# An antibody meets an arsR-type domain

Look first at one arginine, set on a strand between a glutamine and a threonine, in a stretch rich in positive charge. It belongs to our target, an HTH arsR-type domain-containing protein from Methanosarcinales.

Here is the target: MCESETIEMILKNLTEMNEKLDKLIQLKTDINEKSNSEKVSLDVMTLISLPDHLRTTAATLFELGTATADSVAEVTQKERAVESNYLNQLVRMGHVRKQRTGRKVYFSIREN

And here is our starting antibody Fv: VH: EVQLQQSGAELVRPGSSVKISCKGSGYDFIYLINNWVKQRPGQGLEWIGQIFPAAGDINYNGKFKGKATLTADKSSSTAYMQLSSLTSEDSAVYFCASQDDTDPRVIAFWGQGTSVTVSS VL: DIVLTQSPASLTVSLGQRATISCRASESVYDDDDDYLHWYQQKPGQPPKLLIYRASNLASGIPARFSGSGSRTDFTLTINPVEADDVATYYCQQSSSTPYTFGGGTKLEIK

Predicted complex (target, then binder):
Amino acid sequence: MCESETIEMILKNLTEMNEKLDKLIQLKTDINEKSNSEKVSLDVMTLISLPDHLRTTAATLFELGTATADSVAEVTQKERAVESNYLNQLVRMGHVRKQRTGRKVYFSIREN
Amino acid sequence: EVQLQQSGAELVRPGSSVKISCKGSGYDFIYLINNWVKQRPGQGLEWIGQIFPAAGDINYNGKFKGKATLTADKSSSTAYMQLSSLTSEDSAVYFCASQDDTDPRVIAFWGQGTSVTVSS
Amino acid sequence: DIVLTQSPASLTVSLGQRATISCRASESVYDDDDDYLHWYQQKPGQPPKLLIYRASNLASGIPARFSGSGSRTDFTLTINPVEADDVATYYCQQSSSTPYTFGGGTKLEIK
């Protein structure tokens, strides 16, 4: 492996790390903003209790209201299949409702 | 829990239109998919279509495209079905029905039905 | 369109006996790891009432003497023992694909 290829791999990894950090910072900001509100339909204690990988998905869905997995994935910049899996986990946990209209599947945050 | 209250019986002339309402209560109306089902006297059940108020998404049975028009009013928690160009074939009881919140492909809650009679 | 064929069209049984109603689909109703075939009871002048969902799950408030079985294209509703309150017409319905479709119905009567 030549020196140029090693440098390219390092730059790629650093870029990916920065993107992940930016997403974590945005999620943390979104959680703090919503947790500081008296008009919360997405409970702070629920968000804290979620596994890290589900927290971003839940916050994104809350901002979108009612959305498909594709719409959530466009915001989170993850694969559609990954977000679909996370959304269905949230459904099984009771935090998200799921509705199917023909070929489309819509998700929304379940109110407490 | 979920309750669906439909508008009353209609006696109408051929060629006219009728609009049936279905008011939902006891649940978040906009997050439940509303289905419409036709039943002719002494006959089986036929799915007309569905509307999801939260997304504005509508799916029709191809047999009812052009015959039925589905709408919903989120502020009044009411779904509507308009039937146009009525003929004797449209004389039936029409049901609105709601899919279950926790099991999205299961129709669990039904309105009482609206009888439409088309007579010359 | 998935066609659901119910048999028999009419069934007469004695109180306390078993009633068995069949529903055959023209295409598999299996999707997302489940069979989306449901059973409804309808009495004259009333809307349909959900009995069994996703082939074998008993709906809330329905007595355990109702049960469902089958998979893919072949399904069965069983009522055991049959009681007087069970006089009704029974429909299968699929929500595997749109348009949703119903079976032709089976009328249950008591001797």

That arginine is target Arg100. Antibody residues are marked heavy or light and numbered sequentially along each chain. Every structure and binding change here comes from computer prediction, with nothing measured at the bench. We compare each variant with its parent, the best design so far.

## Heavy Asn59 to Pro and Asp101 to Gly

Heavy Asn59 grazes target Thr101 and Gly102, while heavy Asp101 forms salt bridges with target Arg97 and Arg110.

Replacing both is expected to hurt badly. No reliable binding arrangement emerges, so we can only infer why: glycine gives up the charge pairing, and proline may strain the backbone.

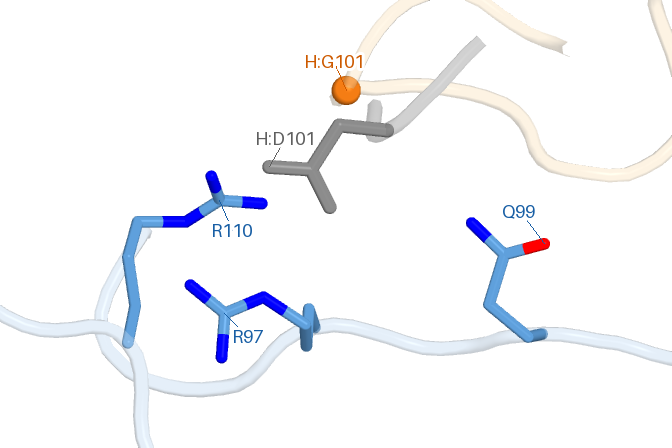
Heavy Asp101 to Gly, overlaid on the parent's pose, with the old side chain gray, the new residue orange and target Arg97, Gln99 and Arg110 blue. Only one of the repeated predictions is pictured each time, with dashes for its possible hydrogen bonds; the text counts only contacts that most of the models share.

## Heavy Tyr31 to Gln, Leu32 to Thr and Asp57 to Thr

Heavy Tyr31 rests against target Arg97 and Ser108, heavy Leu32 brushes target Gln99, and heavy Asp57 hydrogen-bonds to target Thr101 and Tyr106.

We expect little difference, and the parent stays. Heavy Gln31 gains hydrogen bonds to target Thr66, Ser108 and Gln99, while heavy Thr57 keeps only the bond to target Tyr106. Gains and losses may cancel.

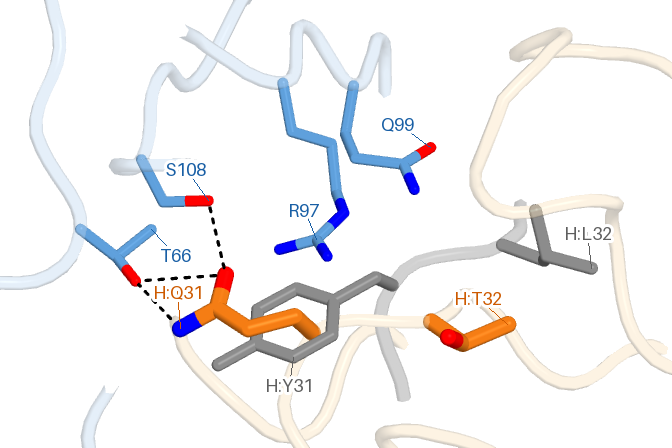
Heavy Tyr31 to Gln and Leu32 to Thr, with target Thr66, Arg97, Gln99 and Ser108.

## Heavy Leu32 to Glu and Ala55 to Lys

Heavy Leu32 only just reaches target Gln99, and the small heavy Ala55 sits against target Tyr106.

These mutations are expected to hurt, and the docking becomes uncertain. Perhaps lysine is too long for that spot, or glutamate unsettles its own loop.

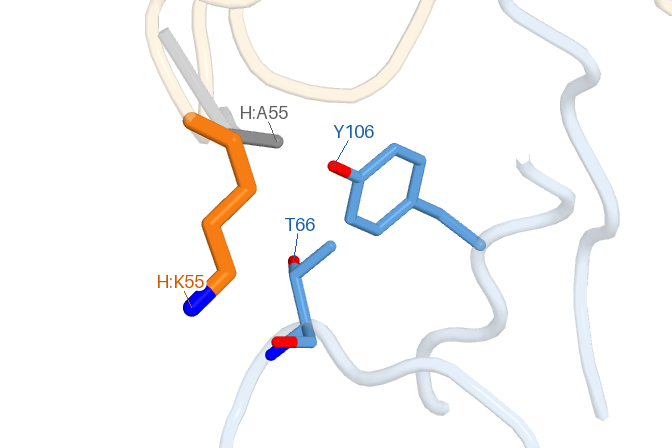
Heavy Ala55 to Lys, overlaid on the parent's pose near target Thr66 and Tyr106.

## Heavy Asn59 to Tyr and light Asp32 to Tyr

Now consider our opening arginine. Light Asp32 makes a salt bridge with target Arg100, while heavy Asn59 skims target Thr101 and Gly102.

The two tyrosines are expected to hurt severely, leaving no trustworthy complex. Losing the salt bridge is a plausible cause, though added bulk could also matter.

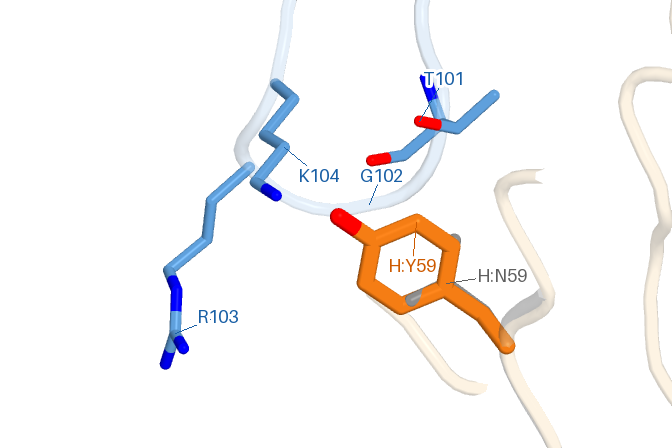
Heavy Asn59 to Tyr, overlaid on the parent's pose beside target Thr101 through Lys104.

## Heavy Ile33 to Arg and light Tyr100 to Phe

Heavy Ile33 lies against target Gln99 and Thr101. Light Tyr100 has no consistent partner on the target.

This pair is expected to hurt greatly. We have no dependable contacts to read, but a long, positive side chain probably fits poorly against an already positive strand.

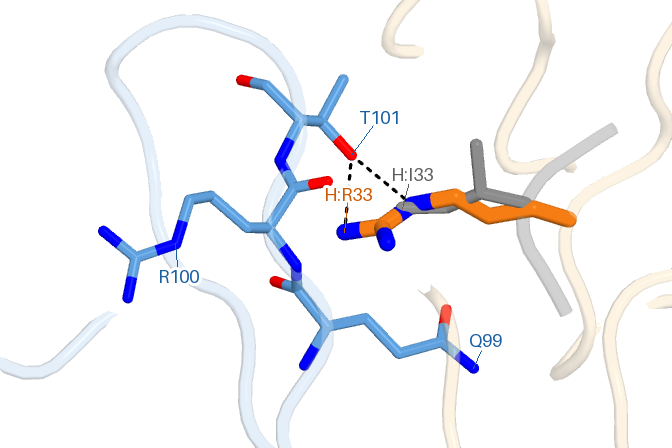
Heavy Ile33 to Arg, with target Gln99, Arg100 and Thr101.

## Heavy Gln50 to Asn, Phe52 to Gln and Asp101 to Gln

Heavy Gln50 lightly touches target Arg100 through Gly102. Heavy Phe52 spreads across target Thr66, Gln99, Thr101 and Tyr106, and heavy Asp101 pairs with target Arg97 and Arg110.

Together, the mutations are expected to hurt a great deal, and the antibody cannot be placed with confidence. Removing hydrophobic packing and a negative charge may both contribute.

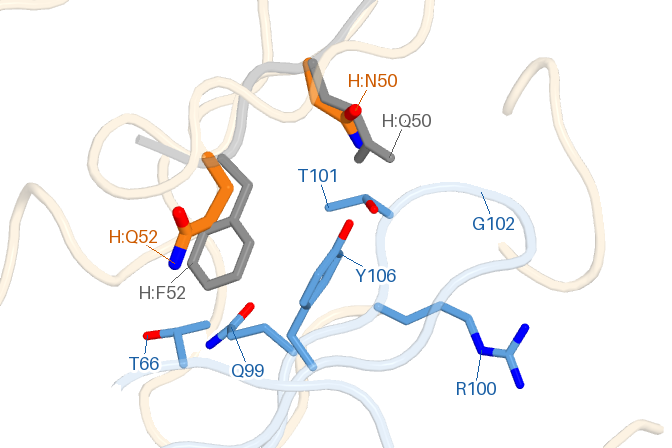
Heavy Phe52 to Gln and Gln50 to Asn, overlaid on the parent's pose near target Gln99, Thr101 and Tyr106.

## Heavy Tyr31 to Ile, Phe52 to Tyr and Arg105 to Lys

Heavy Tyr31 contacts target Arg97 and Ser108, and heavy Phe52 covers the patch around target Tyr106. Heavy Arg105 leans on target Arg100, positive against positive.

We expect this variant to hurt sharply. With no credible complex, the cause stays open, although the added hydroxyl at heavy 52 might be hard to accommodate.

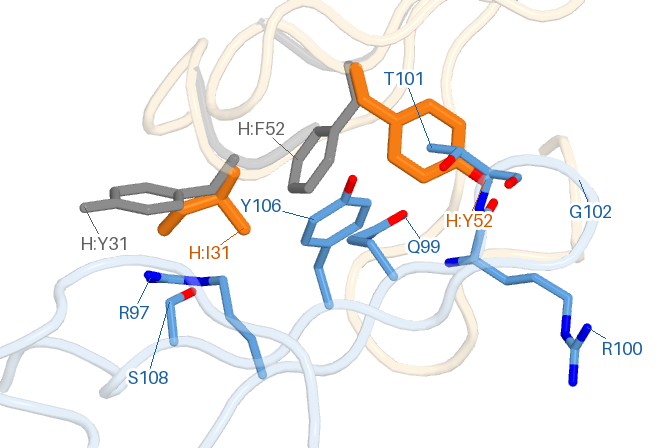
Heavy Tyr31 to Ile and Phe52 to Tyr, overlaid on the parent's pose near target Arg97, Gln99, Tyr106 and Ser108.

## Heavy Ile33 to Thr and Phe52 to Leu

Heavy Ile33 and Phe52 both press hydrophobic side chains against the polar target Gln99 and Thr101. The ring also meets target Thr66 and Tyr106.

This combination is expected to help greatly, and it becomes the parent. Heavy Thr33 hydrogen-bonds to target Gln99, Thr101 and the Arg100 backbone, while heavy Leu52 still lies against target Gln99 and Tyr106. Heavy Gln99 also bonds to that backbone, though heavy Asp57 loses its bond to target Thr101. Smaller side chains may let polar partners reach the strand, but we cannot divide the credit.

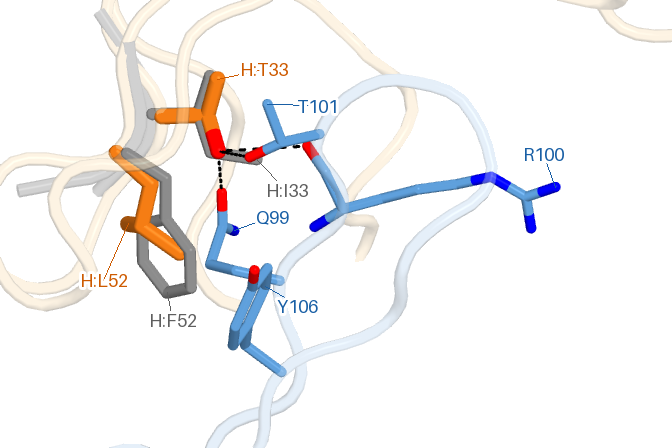
Heavy Ile33 to Thr and Phe52 to Leu, with the old binder overlaid on the new pose near target Gln99, Arg100, Thr101 and Tyr106.

## Heavy Leu32 to Gly, Asn59 to Ile and Arg105 to Tyr

In this parent, heavy Leu32 rests on target Gln99, heavy Asn59 grazes target Thr101 and Gly102, and heavy Arg105 adjoins target Arg100.

The variant is expected to hurt. Heavy Tyr105 meets target Arg100 without repulsion and heavy Ile59 contacts target Thr101, yet heavy Thr33 loses its bonds to target Gln99 and Thr101. The neighbouring glycine may loosen that loop.

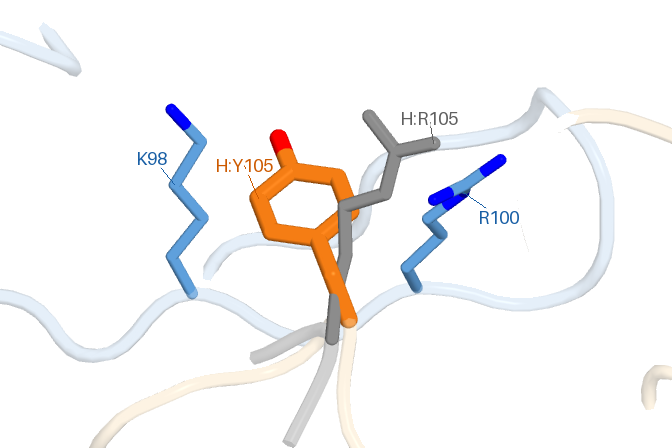
Heavy Arg105 to Tyr, with target Lys98 and Arg100.

## Heavy Leu52 to Pro and Ile58 to Leu

Heavy Leu52 nestles against target Gln99 and Tyr106, while heavy Ile58 scarcely reaches target Thr101.

Changing them is expected to hurt. Proline contacts target Thr101 and Tyr106, but heavy Ala55 loses its packing against that tyrosine and heavy Asp57 its hydrogen bond to it. That suggests a reshaped loop.

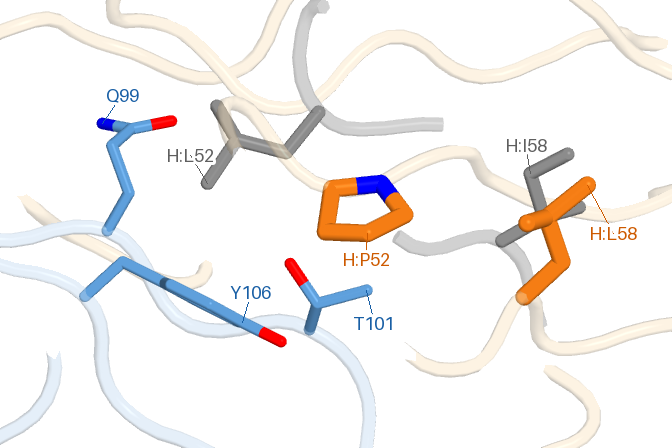
Heavy Leu52 to Pro and Ile58 to Leu, with target Gln99, Thr101 and Tyr106.

## Heavy Asp100 to Ser and light Ser96 to Asp

Heavy Asp100 makes a backbone hydrogen bond to target Gln99. Light Ser96 makes no lasting target contact.

We expect this exchange to help, so both mutations carry forward. Serine keeps the backbone bond, and light Asp96 just reaches target Arg100. Heavy Thr33 trades its bonds to target Gln99 for packing. The negative charge may be better placed now, but the contacts offer no clear explanation.

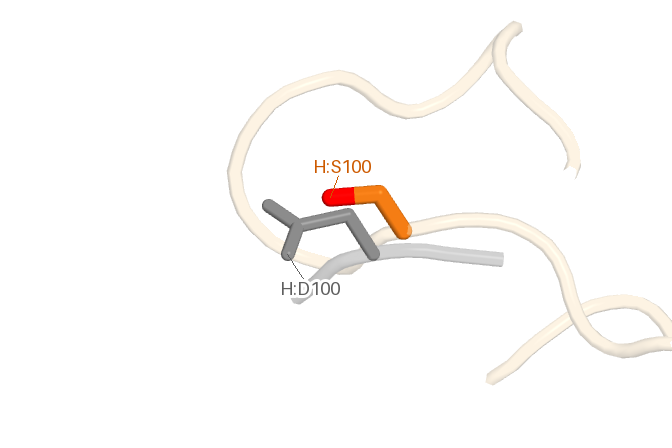
Heavy Asp100 to Ser, with no target residue close enough to draw.

## Heavy Leu52 to Pro and Pro104 to Ser

Heavy Leu52 now touches target Thr101 and Tyr106, and heavy Pro104 sits against target Lys98 and Gln99.

These mutations are expected to hurt badly, with no convincing docking. Proline at heavy 52 may again distort its loop, while losing it at heavy 104 may slacken another.

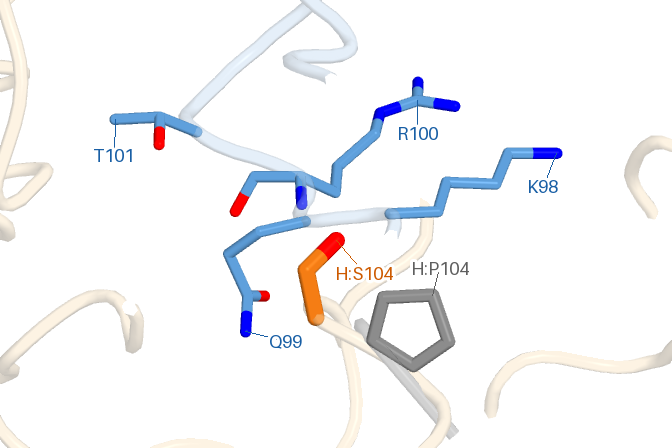
Heavy Pro104 to Ser, overlaid on the parent's pose beside target Lys98 through Thr101.

## Heavy Asp28 to Glu and Leu32 to Ile

Heavy Asp28 forms a salt bridge with target Arg97, and heavy Leu32 brushes target Gln99.

Binding is expected to stay about level, so we keep the parent. Heavy Ile32 settles against target Gln99. Heavy Glu28 retains the bridge but lies near the negative target Glu111, which may offset any gain.

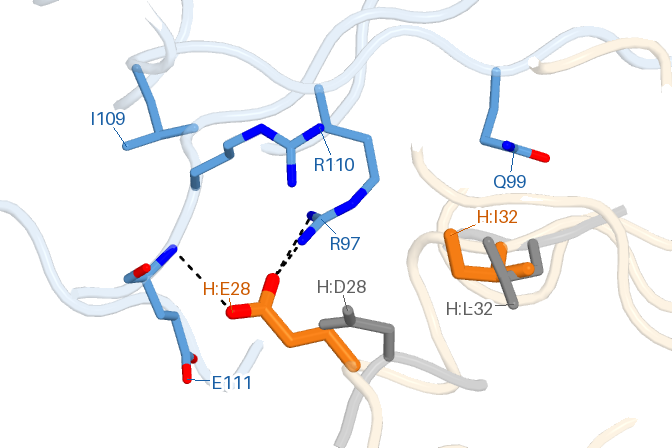
Heavy Asp28 to Glu and Leu32 to Ile, with target Arg97, Gln99 and Glu111.

## Heavy Thr33 to Asn, Ala55 to Trp and Asp57 to Asn

Heavy Thr33 bonds to target Thr101 and the Arg100 backbone. Heavy Ala55 and Asp57 both contact target Tyr106, the aspartate adding a hydrogen bond.

The trio is expected to hurt severely, and the complex is too uncertain to interpret. Tryptophan may crowd the tyrosine, and asparagine may miss threonine's bonding geometry.

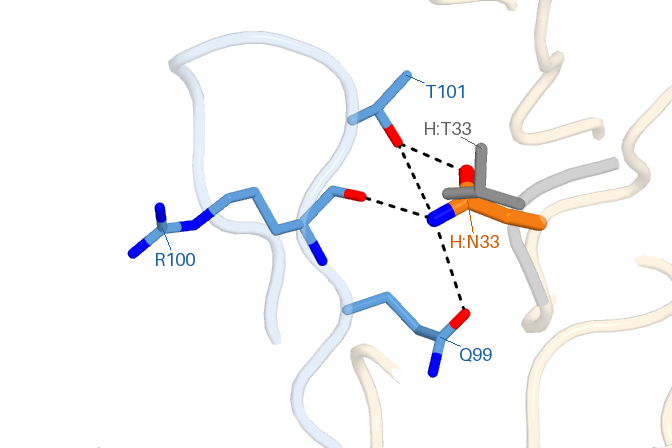
Heavy Thr33 to Asn, with target Gln99, Arg100 and Thr101.

## Heavy Gln99 to His and Asp101 to Trp

Heavy Gln99 hydrogen-bonds to target Gln99 and the Arg100 backbone. Heavy Asp101 pairs with target Arg110.

Replacing them is expected to hurt a great deal. Histidine merely skims its partners, and tryptophan lies against target Arg97 with no salt bridge. Packing apparently cannot repay the lost polar interactions.

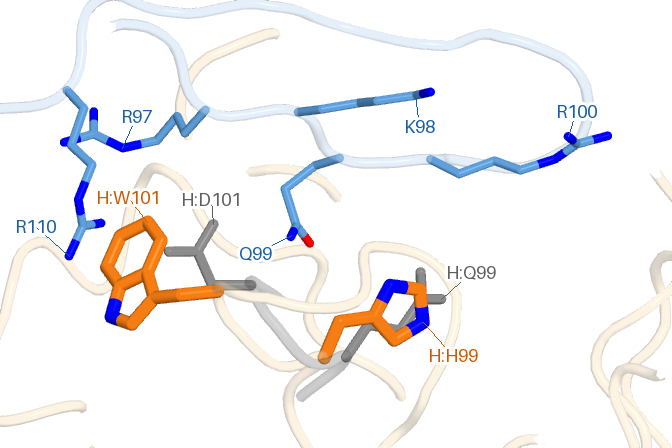
Heavy Gln99 to His and Asp101 to Trp, with target Arg97 through Arg100 and Arg110.

## Heavy Arg105 to Gly, light Ser97 to Asp and light Thr98 to Leu

Heavy Arg105 still presses against the like-charged target Arg100. Light Ser97 has no regular target partner, and light Thr98 grazes target Gly102.

This variant is expected to help, and it becomes the parent. Heavy Gly105 hardly contacts target Arg100, light Asp97 brushes target Arg103, and light Leu98 rests on target Gly102. Heavy Thr33 shifts its bonding back to target Gln99. Less repulsion and added packing probably contribute, though no mutation is tested alone.

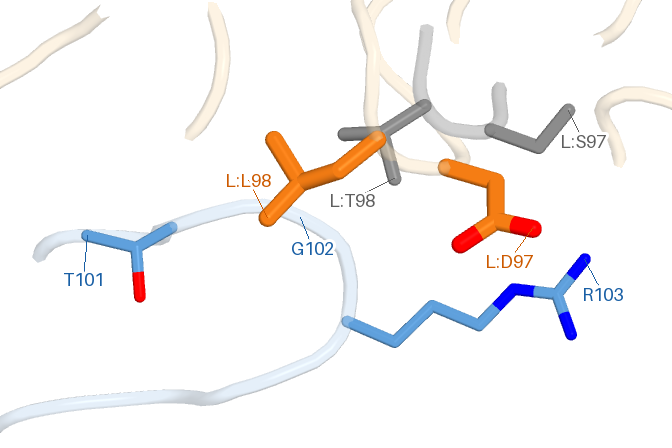
Light Thr98 to Leu and Ser97 to Asp, with target Thr101, Gly102 and Arg103.

## What this target wants

That parent is our best design, predicted to bind far better than the start. It carries heavy Thr33, Leu52, Ser100 and Gly105, with light Asp96, Asp97 and Leu98.

Here is its sequence: VH: EVQLQQSGAELVRPGSSVKISCKGSGYDFIYLTNNWVKQRPGQGLEWIGQILPAAGDINYNGKFKGKATLTADKSSSTAYMQLSSLTSEDSAVYFCASQSDTDPGVIAFWGQGTSVTVSS VL: DIVLTQSPASLTVSLGQRATISCRASESVYDDDDDYLHWYQQKPGQPPKLLIYRASNLASGIPARFSGSGSRTDFTLTINPVEADDVATYYCQQSDDLPYTFGGGTKLEIK

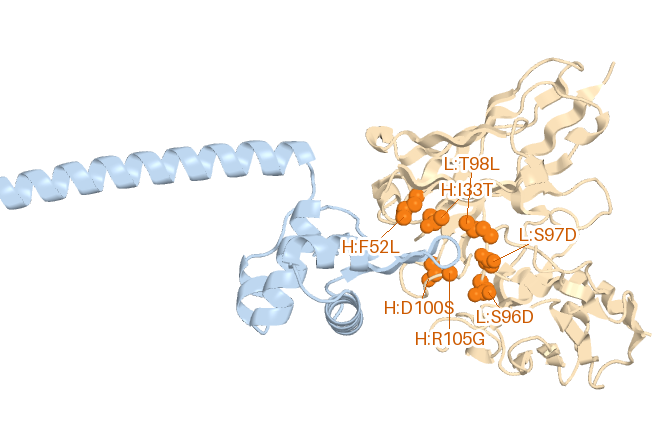
The whole final complex, with the target pale blue, the binder pale orange and side chains that differ from the start as orange spheres.

So what should you take away? Remembering that every mutation comes with others, the predictions favor hydrogen bonds along the central strand. Compact heavy Thr33 and the backbone of heavy Ser100 engage target Gln99, while heavy Gln99 holds the backbone of target Arg100.

Around that centre, they favor modest hydrophobic side chains: heavy Leu52 and Ala55 at target Tyr106, heavy Pro104 at target Lys98 and Arg100, and light Leu98 at target Gly102. They also favor acids facing the positive residues. Heavy Asp28 pairs with target Arg97, and heavy Asp101 with target Arg97 and Arg110. Light Asp31, Asp32 and Asp96 pair with target Arg100, Lys98 and Arg103, respectively.

The predictions argue against removing the acids at heavy 101 or light 32, placing large side chains at heavy 33 or 55, putting proline at heavy 52, and keeping a positive charge opposite target Arg100.